Student: The target is a bacterial DNA base-flipping protein: MSEPDNFRQRVFQIIAAIPTGQVTTYGNVAQLAGSPRAARQVGGVLKKLPEGSTLPWHRVINRHGEISLQGEDFKRQRQALLAEGIVFKKGKVDLEKYGWKW

The starting nanobody, numbered sequentially along its chain, is: EVQLVESGGGLVQAGGSLRLFCAASGFTSSPYGTAWLRQAPGKRREWVAMILSDGITIYADSVKDRFTISRDNAKNTVSLQMNSLKPEDTAIYFCAAIEITGNGGISSEDHWGQGTQVTVSS

The predicted pose of the binder on its target:
Amino acid sequence: MSEPDNFRQRVFQIIAAIPTGQVTTYGNVAQLAGSPRAARQVGGVLKKLPEGSTLPWHRVINRHGEISLQGEDFKRQRQALLAEGIVFKKGKVDLEKYGWKW
Amino acid sequence: EVQLVESGGGLVQAGGSLRLFCAASGFTSSPYGTAWLRQAPGKRREWVAMILSDGITIYADSVKDRFTISRDNAKNTVSLQMNSLKPEDTAIYFCAAIEITGNGGISSEDHWGQGTQVTVSS
């Protein structure tokens, strides 16, 4: 009951805190939220974001440095990251260079 | 909407301590957290510490065990106690509200104010 609401709120706040020009992974968000095995749940929380959300969800990518979305959503996320100065090489973001450090 | 003003920066010798303050006004009924970030010359802005709306604290590895973030609800302030300071901690320090709604997040550089300078001499 309150655990899912707390997790969702923690995920939102953690993602809101990701600096411009940096990225993180679904797994790292889950770890910071106190549930290190909940990377899939982070993805689920983000899929349910309301239309017009201002959260920088575009800064969350998979553990391989890739955008998981497809179609127009892929294009929007890629464009947002490029606008922040992030460079893609062979479809991947260098997580060592652009990763949000802890 | 939450408005935040940083203070407490200054010049300190390595090994010393300094306390930064982040004064909040214009509270909202929505849950929010507070973050401290820093930017040294020629480096990208980096996350330092965060206190979430439920009171959970998260620290960057580089400051863990040396810095402590805390909230004083009576004074509407969040502080960052910085101990065992190193020259590498030299930076402009910024605080920001982490709001789920509106533009109160820390994703936009245009949202940041002037910050407070911390200089650690060797």
């Amino acid at each position: 009951m309150s655990e899912p609401d707390n997790f969702r709120q923690r995920v939102f706040q953690i993602i809101a805190a990701i600096p411009t020009g940096q990225v993180t992974t679904y797994g790292n968000v889950a770890q910071l939220a106190g549930s290190p095995r909940a990377a899939r749940q982070v993805g689920g929380v983000l899929k349910k974001l309301p239309e017009g959300s201002t959260l920088p969800w575009h800064r969350v990518i998979n553990r391989h440095g890739e955008i998981s979305l497809q179609g127009e959503d892929f294009k929007r996320q890629r464009q947002a990251l490029l606008a922040e100065g992030i460079v893609f090489k062979k479809g991947k973001v260098d997580l060592e260079k652009y990763g949000w450090k802890w | 909407e939450v408005q935040l003003v940083e203070s407490g920066g200054g010049l300190v010798q390595a090994g010393g301590s300094l306390r930064l303050f982040c004064a909040a006004s214009g509270f909202t009924s929505s849950p929010y957290g507070t973050a401290w970030l820093r930017q040294a010359p020629g480096k990208r802005r980096e996350w330092v510490a965060m206190i979430l709306s439920d009171g959970i604290t998260i620290y960057a590895d580089s400051v863990k065990d040396r810095f402590t973030i805390s909230r004083d609800n009576a004074k509407n302030t969040v502080s960052l106690q910085m101990n065992s300071l190193k020259p590498e901690d030299t930076a402009i320090y910024f605080c920001a509200a982490i709001e789920i709604t509106g533009n109160g997040g820390i994703s936009s550089e245009d949202h940041w104010g002037q910050g407070t300078q911390v200089t650690v001499s060797s």

Tutor: Every structure and outcome here comes from computational prediction, not from measurement.

Student: What does Tyr59Trp/Ser108Met do? Tyr59 in CDR2 only grazes target Trp102, as Ser108 in CDR3 does target Thr20.

Tutor: It ranks far below the starting design, which remains the current lead. No reliable binding mode emerges, perhaps because these peripheral sites lack room for larger side chains.

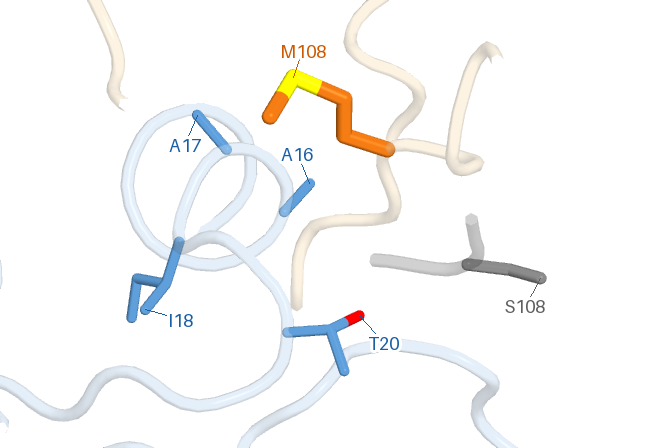
Ser108Met overlaid on the earlier pose near target Thr20, with the old side chain gray, the new one orange and target residues blue. Dashes in these pictures mark polar contacts in a single prediction; the description keeps to bonds found in a majority of the models.

Student: And Asn103Ile/Gly105Gln? Neither CDR3 residue touches the target consistently.

Tutor: The calculation strongly disfavors it and cannot place the nanobody with confidence. Lost contacts don't explain this, though the loop's shape might change.

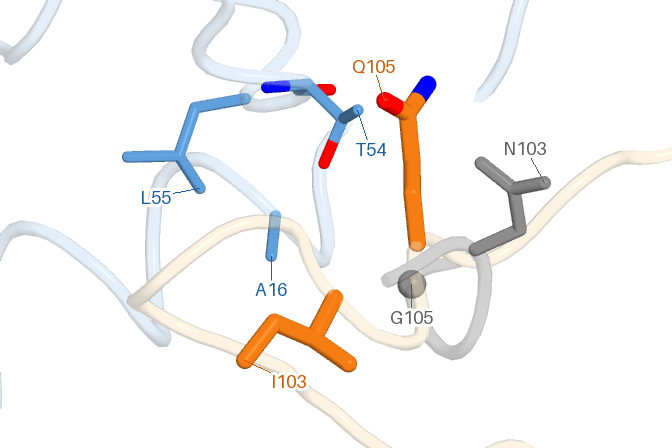
Asn103Ile/Gly105Gln overlaid on the earlier pose, beside target Ala16, Thr54 and Leu55.

Student: Ile58Trp/Asn103Glu pairs that loose asparagine with CDR2's Ile58, which nestles against target Ile14, Leu32 and Trp102. What happens?

Tutor: The predicted effect is strongly negative, with no dependable pose. Tryptophan may overfill that hydrophobic patch, but the glutamate could also contribute.

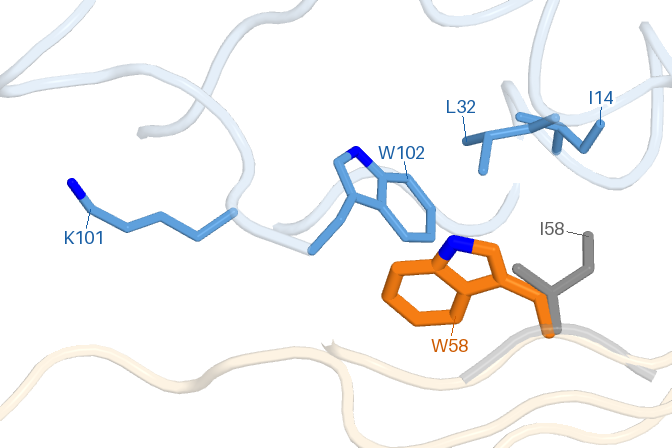
Ile58Trp overlaid on the earlier pose, among target Ile14, Leu32 and Trp102.

Student: What about Tyr32Leu/Ile98Leu? Tyr32 in CDR1 brushes target Gln13, and Ile98 in CDR3 rests against it.

Tutor: It ranks far lower, and the binding mode becomes uncertain. The aromatic ring or isoleucine's branching may help shape the loops around target Gln13.

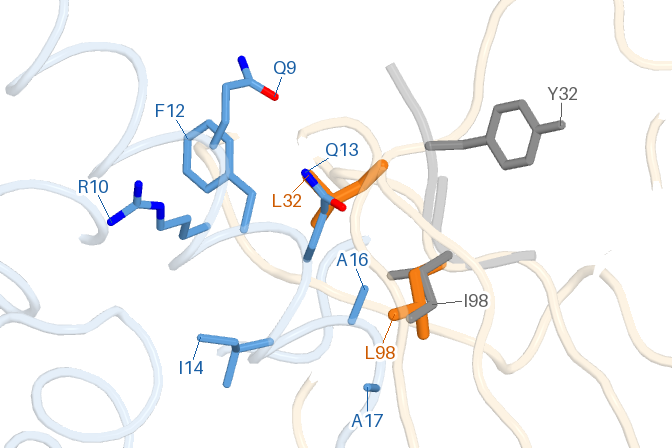
Tyr32Leu/Ile98Leu overlaid on the earlier pose, around target Gln13 and its neighbors.

Student: How does Asp54Ser/Ser107Ile/Ser108Thr fare? Asp54 in CDR2 forms a salt bridge with target Arg10, while the CDR3 serines make little contact.

Tutor: It is predicted to destabilize the complex severely, leaving no clear pose. Serine cannot balance arginine's charge, a plausible cause, although three mutations come together.

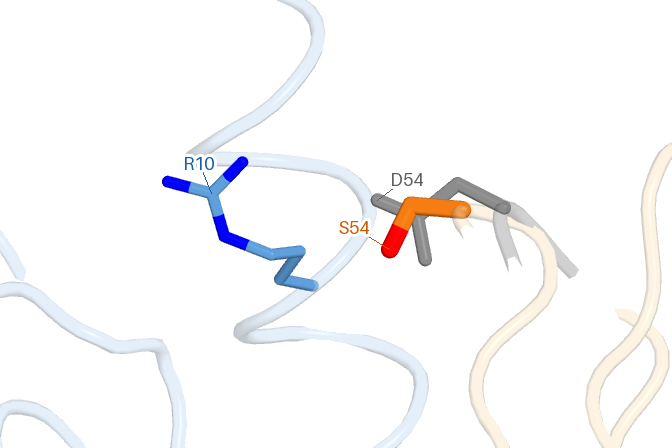
Asp54Ser beside target Arg10.

Student: And Ile56Phe alone? Ile56 in CDR2 leans on target Arg10.

Tutor: It is favored by the calculation and becomes the current lead. Phe56 keeps that contact and also reaches target Ala33 and Gly34. Its broad ring probably covers more surface, outweighing a lost contact between binder Ile100 and target Phe12.

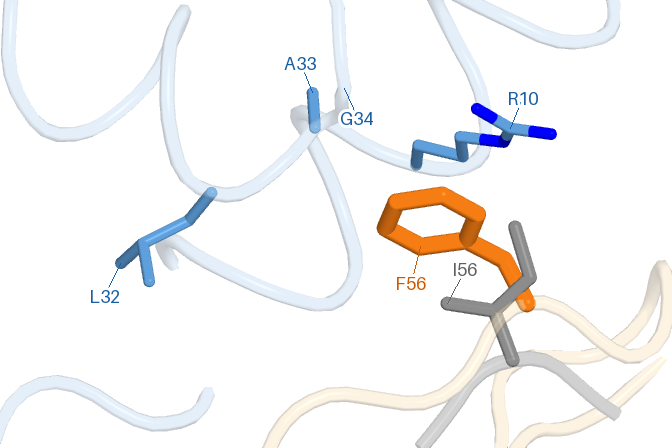
Ile56Phe with target Arg10, Leu32, Ala33 and Gly34.

Student: What of Ile98Val/Gly104Arg in CDR3? Ile98 meets target Gln13, and Gly104 skims target Leu55.

Tutor: This design falls far below the current lead. Neither new residue holds a contact, the nanobody shifts, and its Asp61 loses a backbone hydrogen bond with target Trp102. Valine may be too short, or arginine may disturb the loop.

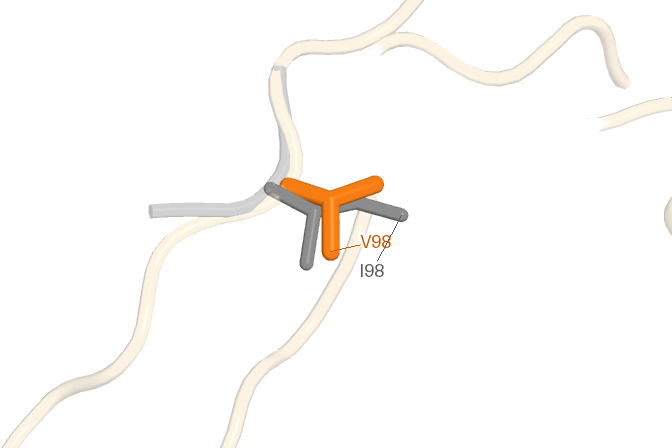
Ile98Val, with the earlier binder overlaid on the new pose.

Student: And Asp54Arg/Asn103Pro? Asp54 pairs with target Arg10, and in the current lead Asn103's backbone hydrogen-bonds to target Thr54.

Tutor: It is predicted to weaken binding greatly, and no trustworthy pose remains. Arginine would face a like charge, while proline restricts the backbone and removes its amide hydrogen. Either could be responsible.

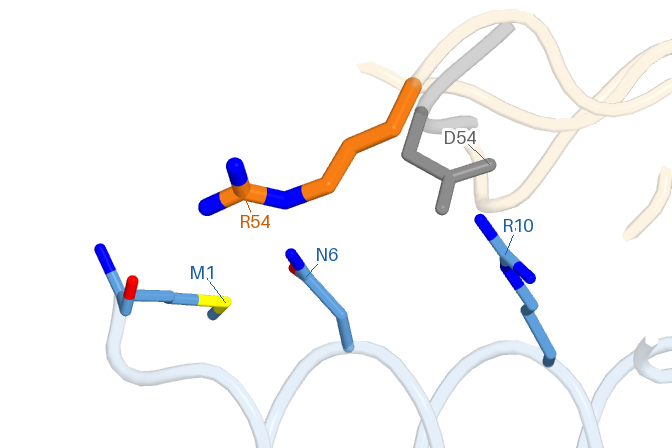
Asp54Arg overlaid on the earlier pose, near target Asn6 and Arg10.

Student: What follows from Phe56Thr/Tyr59Pro? Phe56 covers target Arg10, Ala33 and Gly34, and Tyr59 grazes target Trp102.

Tutor: The calculation disfavors it heavily. The pose moves, Thr56 hardly reaches target Arg10, and Pro59 makes no lasting contact. Losing the ring probably costs packing, and proline may distort the strand.

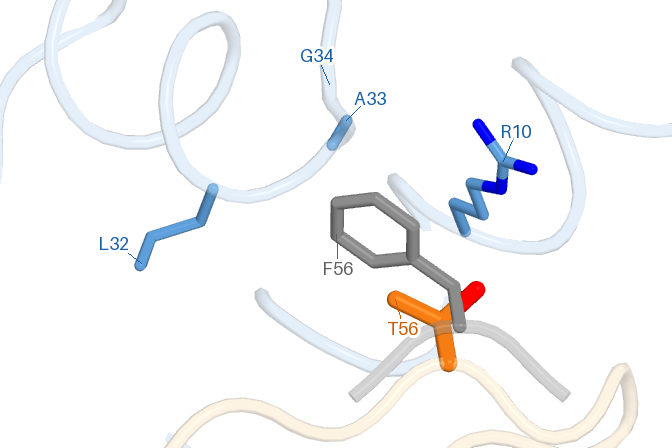
Phe56Thr with target Arg10, Ala33 and Gly34.

Student: How about Tyr32Arg/Gly33Tyr/Ile98Pro? All three meet target Gln13: Tyr32 lightly, Gly33 through a backbone hydrogen bond, and Ile98 by packing.

Tutor: The predicted effect is large and negative, with the nanobody's placement unresolved. Tyrosine might crowd target Gln13, or proline might bend CDR3, but no mutation is isolated.

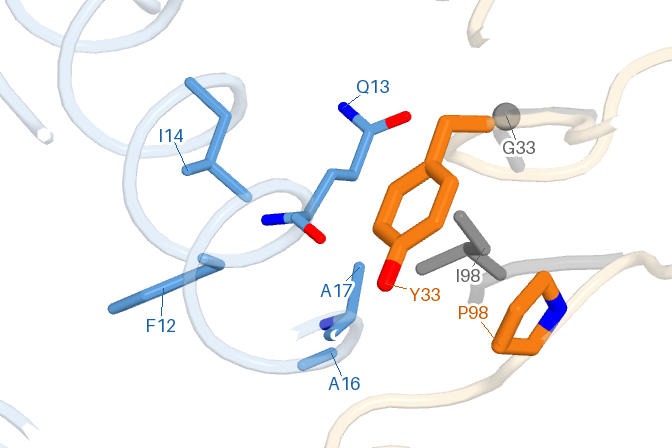
Gly33Tyr/Ile98Pro overlaid on the earlier pose, near target Gln13, Ala16 and Ala17.

Student: And Met50Tyr? Met50 in CDR2 lies against target Ala17 and Trp102.

Tutor: That single mutation ranks far lower and yields no convincing pose. A flexible methionine seems to fit a space that a rigid, bulky ring cannot.

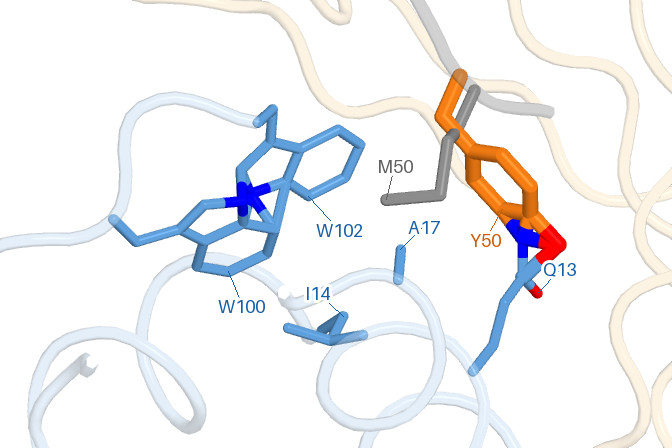
Met50Tyr among target Ile14, Ala17, Trp100 and Trp102.

Student: What does Asn103Asp/Gly104Gln do? Asn103 has its backbone bond to target Thr54, and Gly104 just reaches target Leu55.

Tutor: It is predicted to strengthen binding, so both mutations join Phe56 in the current lead. Asp103 forms a salt bridge with target Arg8 and contacts target Phe12 and Pro50, while Gln104 meets target Ser53. Binder Ile100 also regains target Phe12. Together the mutations appear to seat CDR3 more fully.

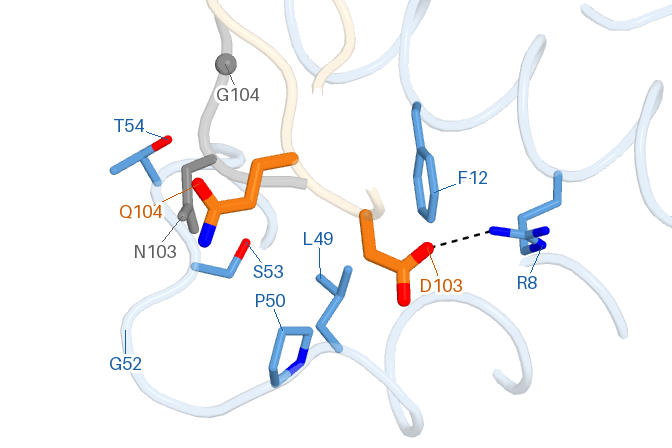
Asn103Asp/Gly104Gln near target Arg8, Phe12, Pro50 and Ser53, with the earlier binder overlaid on the new pose.

Student: And Ser53Ile/Gly105Val? The binder's Ser53, in CDR2, hydrogen-bonds to target Gln13 through backbone and side chain. Gly105 brushes target Ala16, Thr54 and Leu55.

Tutor: This ranks higher and becomes the current lead. Ile53 keeps the backbone bond and rests against target Gln13. Val105 presses on target Ala16 and Leu55, and its backbone bonds to target Thr54. The added packing may outweigh the losses, which include binder Gly33's hydrogen bond and Asp103's salt bridge.

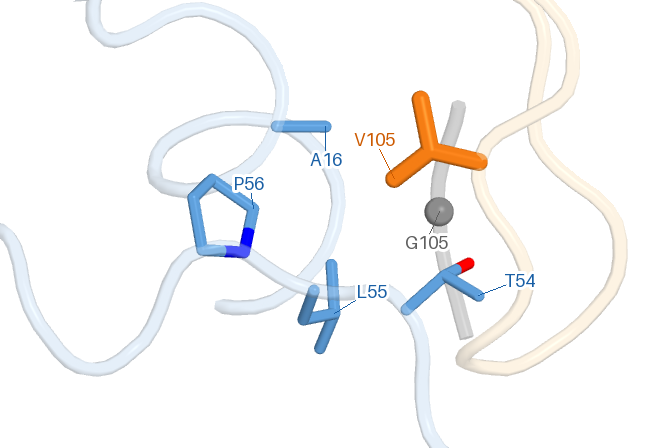
Gly105Val with target Ala16, Thr54 and Leu55.

Student: What about Ile58Met/Val105Thr? Ile58 sits against target Ile14, Leu32 and Trp102, and Val105 has the contacts you just described.

Tutor: It is predicted to destabilize the complex greatly. Met58 keeps the same partners, whereas Thr105 retains only a faint touch on target Thr54. The loosened loop may matter, but methionine could also fit less snugly.

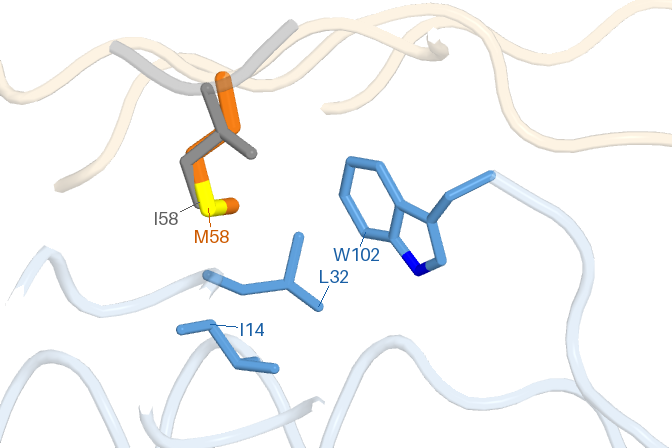
Ile58Met among target Ile14, Leu32 and Trp102.

Student: And Met50Gln/Ile53Thr? Here Met50 contacts target Ala17, and Ile53 holds target Gln13.

Tutor: The predicted effect is negative. Both new side chains hydrogen-bond to target Gln13, but Gln50 gives up the alanine, and binder Trp47 loses contacts with target Pro19 and Lys101. A polar amide may suit this hydrophobic spot poorly.

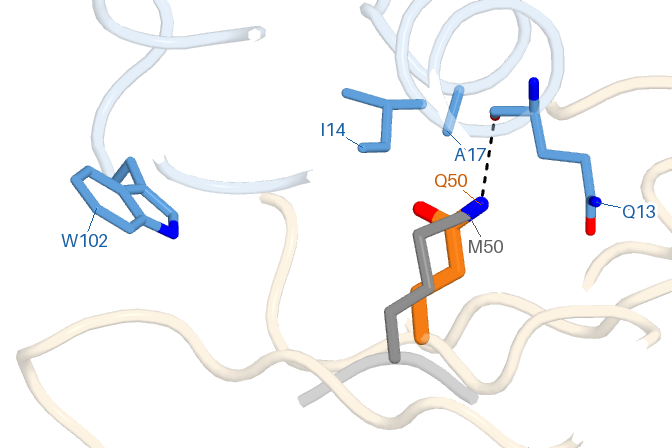
Met50Gln with target Gln13, Ile14, Ala17 and Trp102.

Student: How does Gly33Pro/Ile53Thr/Glu109Val fare? Ile53 still holds target Gln13, while Gly33 and CDR3's Glu109 have no stable partner.

Tutor: The calculation favors it, making it the current lead. Pro33 rests on target Gln13, Thr53 adds a side-chain hydrogen bond to it, and Val109 grazes target Ala16 and Pro19. Binder Asp110 gains a hydrogen bond to target Thr20, though Val105 loses its packing. Enclosing the glutamine may help, but Thr53 also appears in the previous, lower-ranked design, so it cannot simply take the credit.

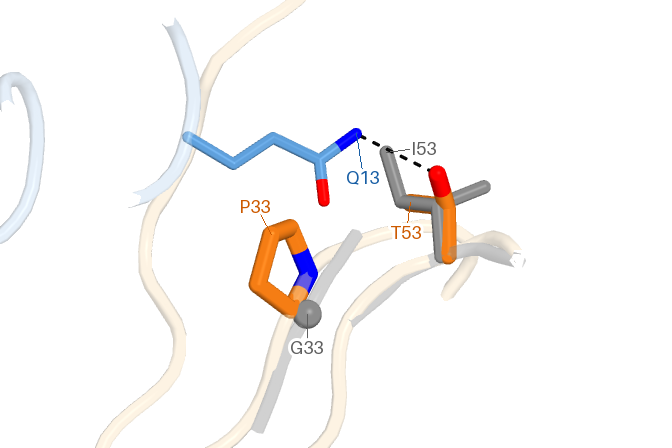
Gly33Pro/Ile53Thr around target Gln13.

Student: And Leu52Thr/Tyr59Met/Val105Thr? Leu52 in CDR2 spans target Arg10 and Gln13, Tyr59 skims target Trp102, and Val105's backbone bonds to target Thr54.

Tutor: It is predicted to weaken binding. Thr52 scarcely reaches either partner, and Met59 stays peripheral. Thr105 gains packing against target Ala16 and Leu55 and a hydrogen bond to target Thr54, so threonine need not loosen this loop. Losing leucine's packing seems the likelier cause.

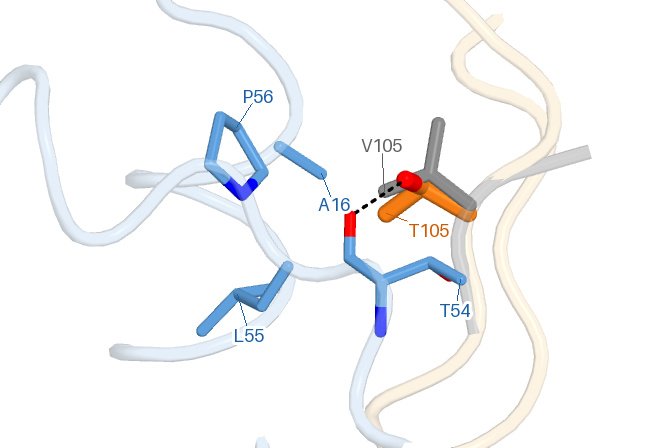
Val105Thr with target Ala16, Thr54 and Leu55.

Student: What about Pro33Val/Ile100Val? Pro33 touches target Gln13, and CDR3's Ile100 lies on target Phe12 and Ala16.

Tutor: The predicted effect is about neutral, so the current lead stays. Val33 keeps its contact, Val100 trades target Phe12 for Gln13, and binder Val105 regains its packing. Compact nonpolar side chains seem roughly interchangeable here.

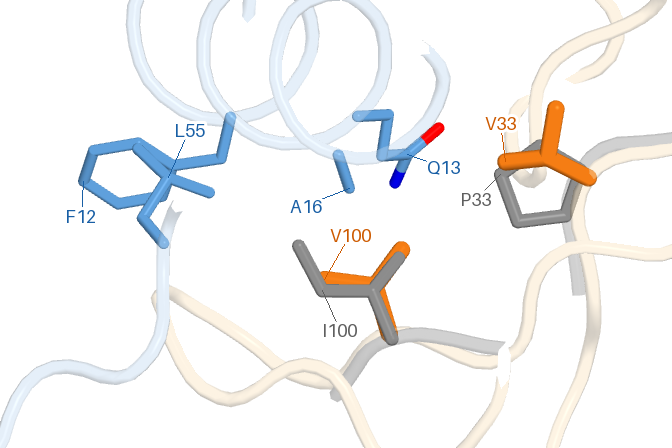
Pro33Val/Ile100Val with target Phe12, Gln13, Ala16 and Leu55.

Student: Which design is best overall?

Tutor: The one carrying Gly33Pro/Ser53Thr/Ile56Phe/Asn103Asp/Gly104Gln/Gly105Val/Glu109Val ranks far above the start, with a confidently predicted interface. Its sequence is: EVQLVESGGGLVQAGGSLRLFCAASGFTSSPYPTAWLRQAPGKRREWVAMILTDGFTIYADSVKDRFTISRDNAKNTVSLQMNSLKPEDTAIYFCAAIEITGDQVISSVDHWGQGTQVTVSS

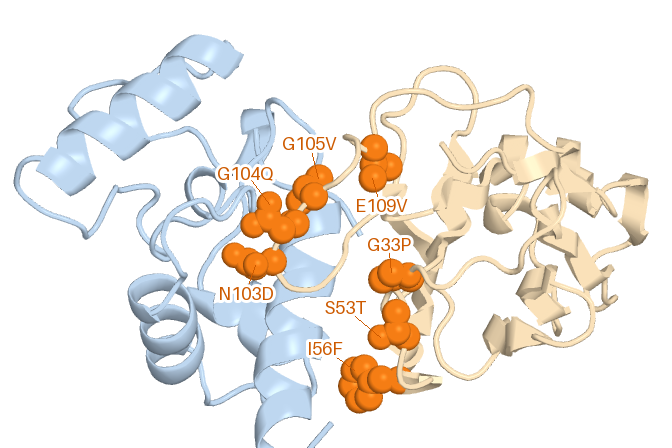
The final complex, with the target pale blue, the binder pale orange and the mutated side chains as orange spheres.

Student: So what does this target want from a binder?

Tutor: The predictions favor a hydrophobic center, with binder Trp47, Met50 and Ile58 covering target Ile14, Ala17, Leu32 and Trp102. Target Arg10 suits an acid at binder position 54, flanked by leucine at 52 and an aromatic ring at 56, the only gain traced to a single mutation. Target Gln13 suits a compact nonpolar residue at 33 and a residue at 53 that both packs and hydrogen-bonds.

In CDR3, they favor aliphatic residues at 98 and 100 against target Phe12, Ala16 and Ala17, with binder Asp103, Gln104 and Val105 hydrogen-bonding to the target loop from Gly52 to Leu55.

They argue against tyrosine at binder position 50. Less certainly, since these mutations come in combinations, they also argue against glutamine there, removing the acid at 54, shrinking 52 or 56, and replacing the isoleucines at 58 and 98.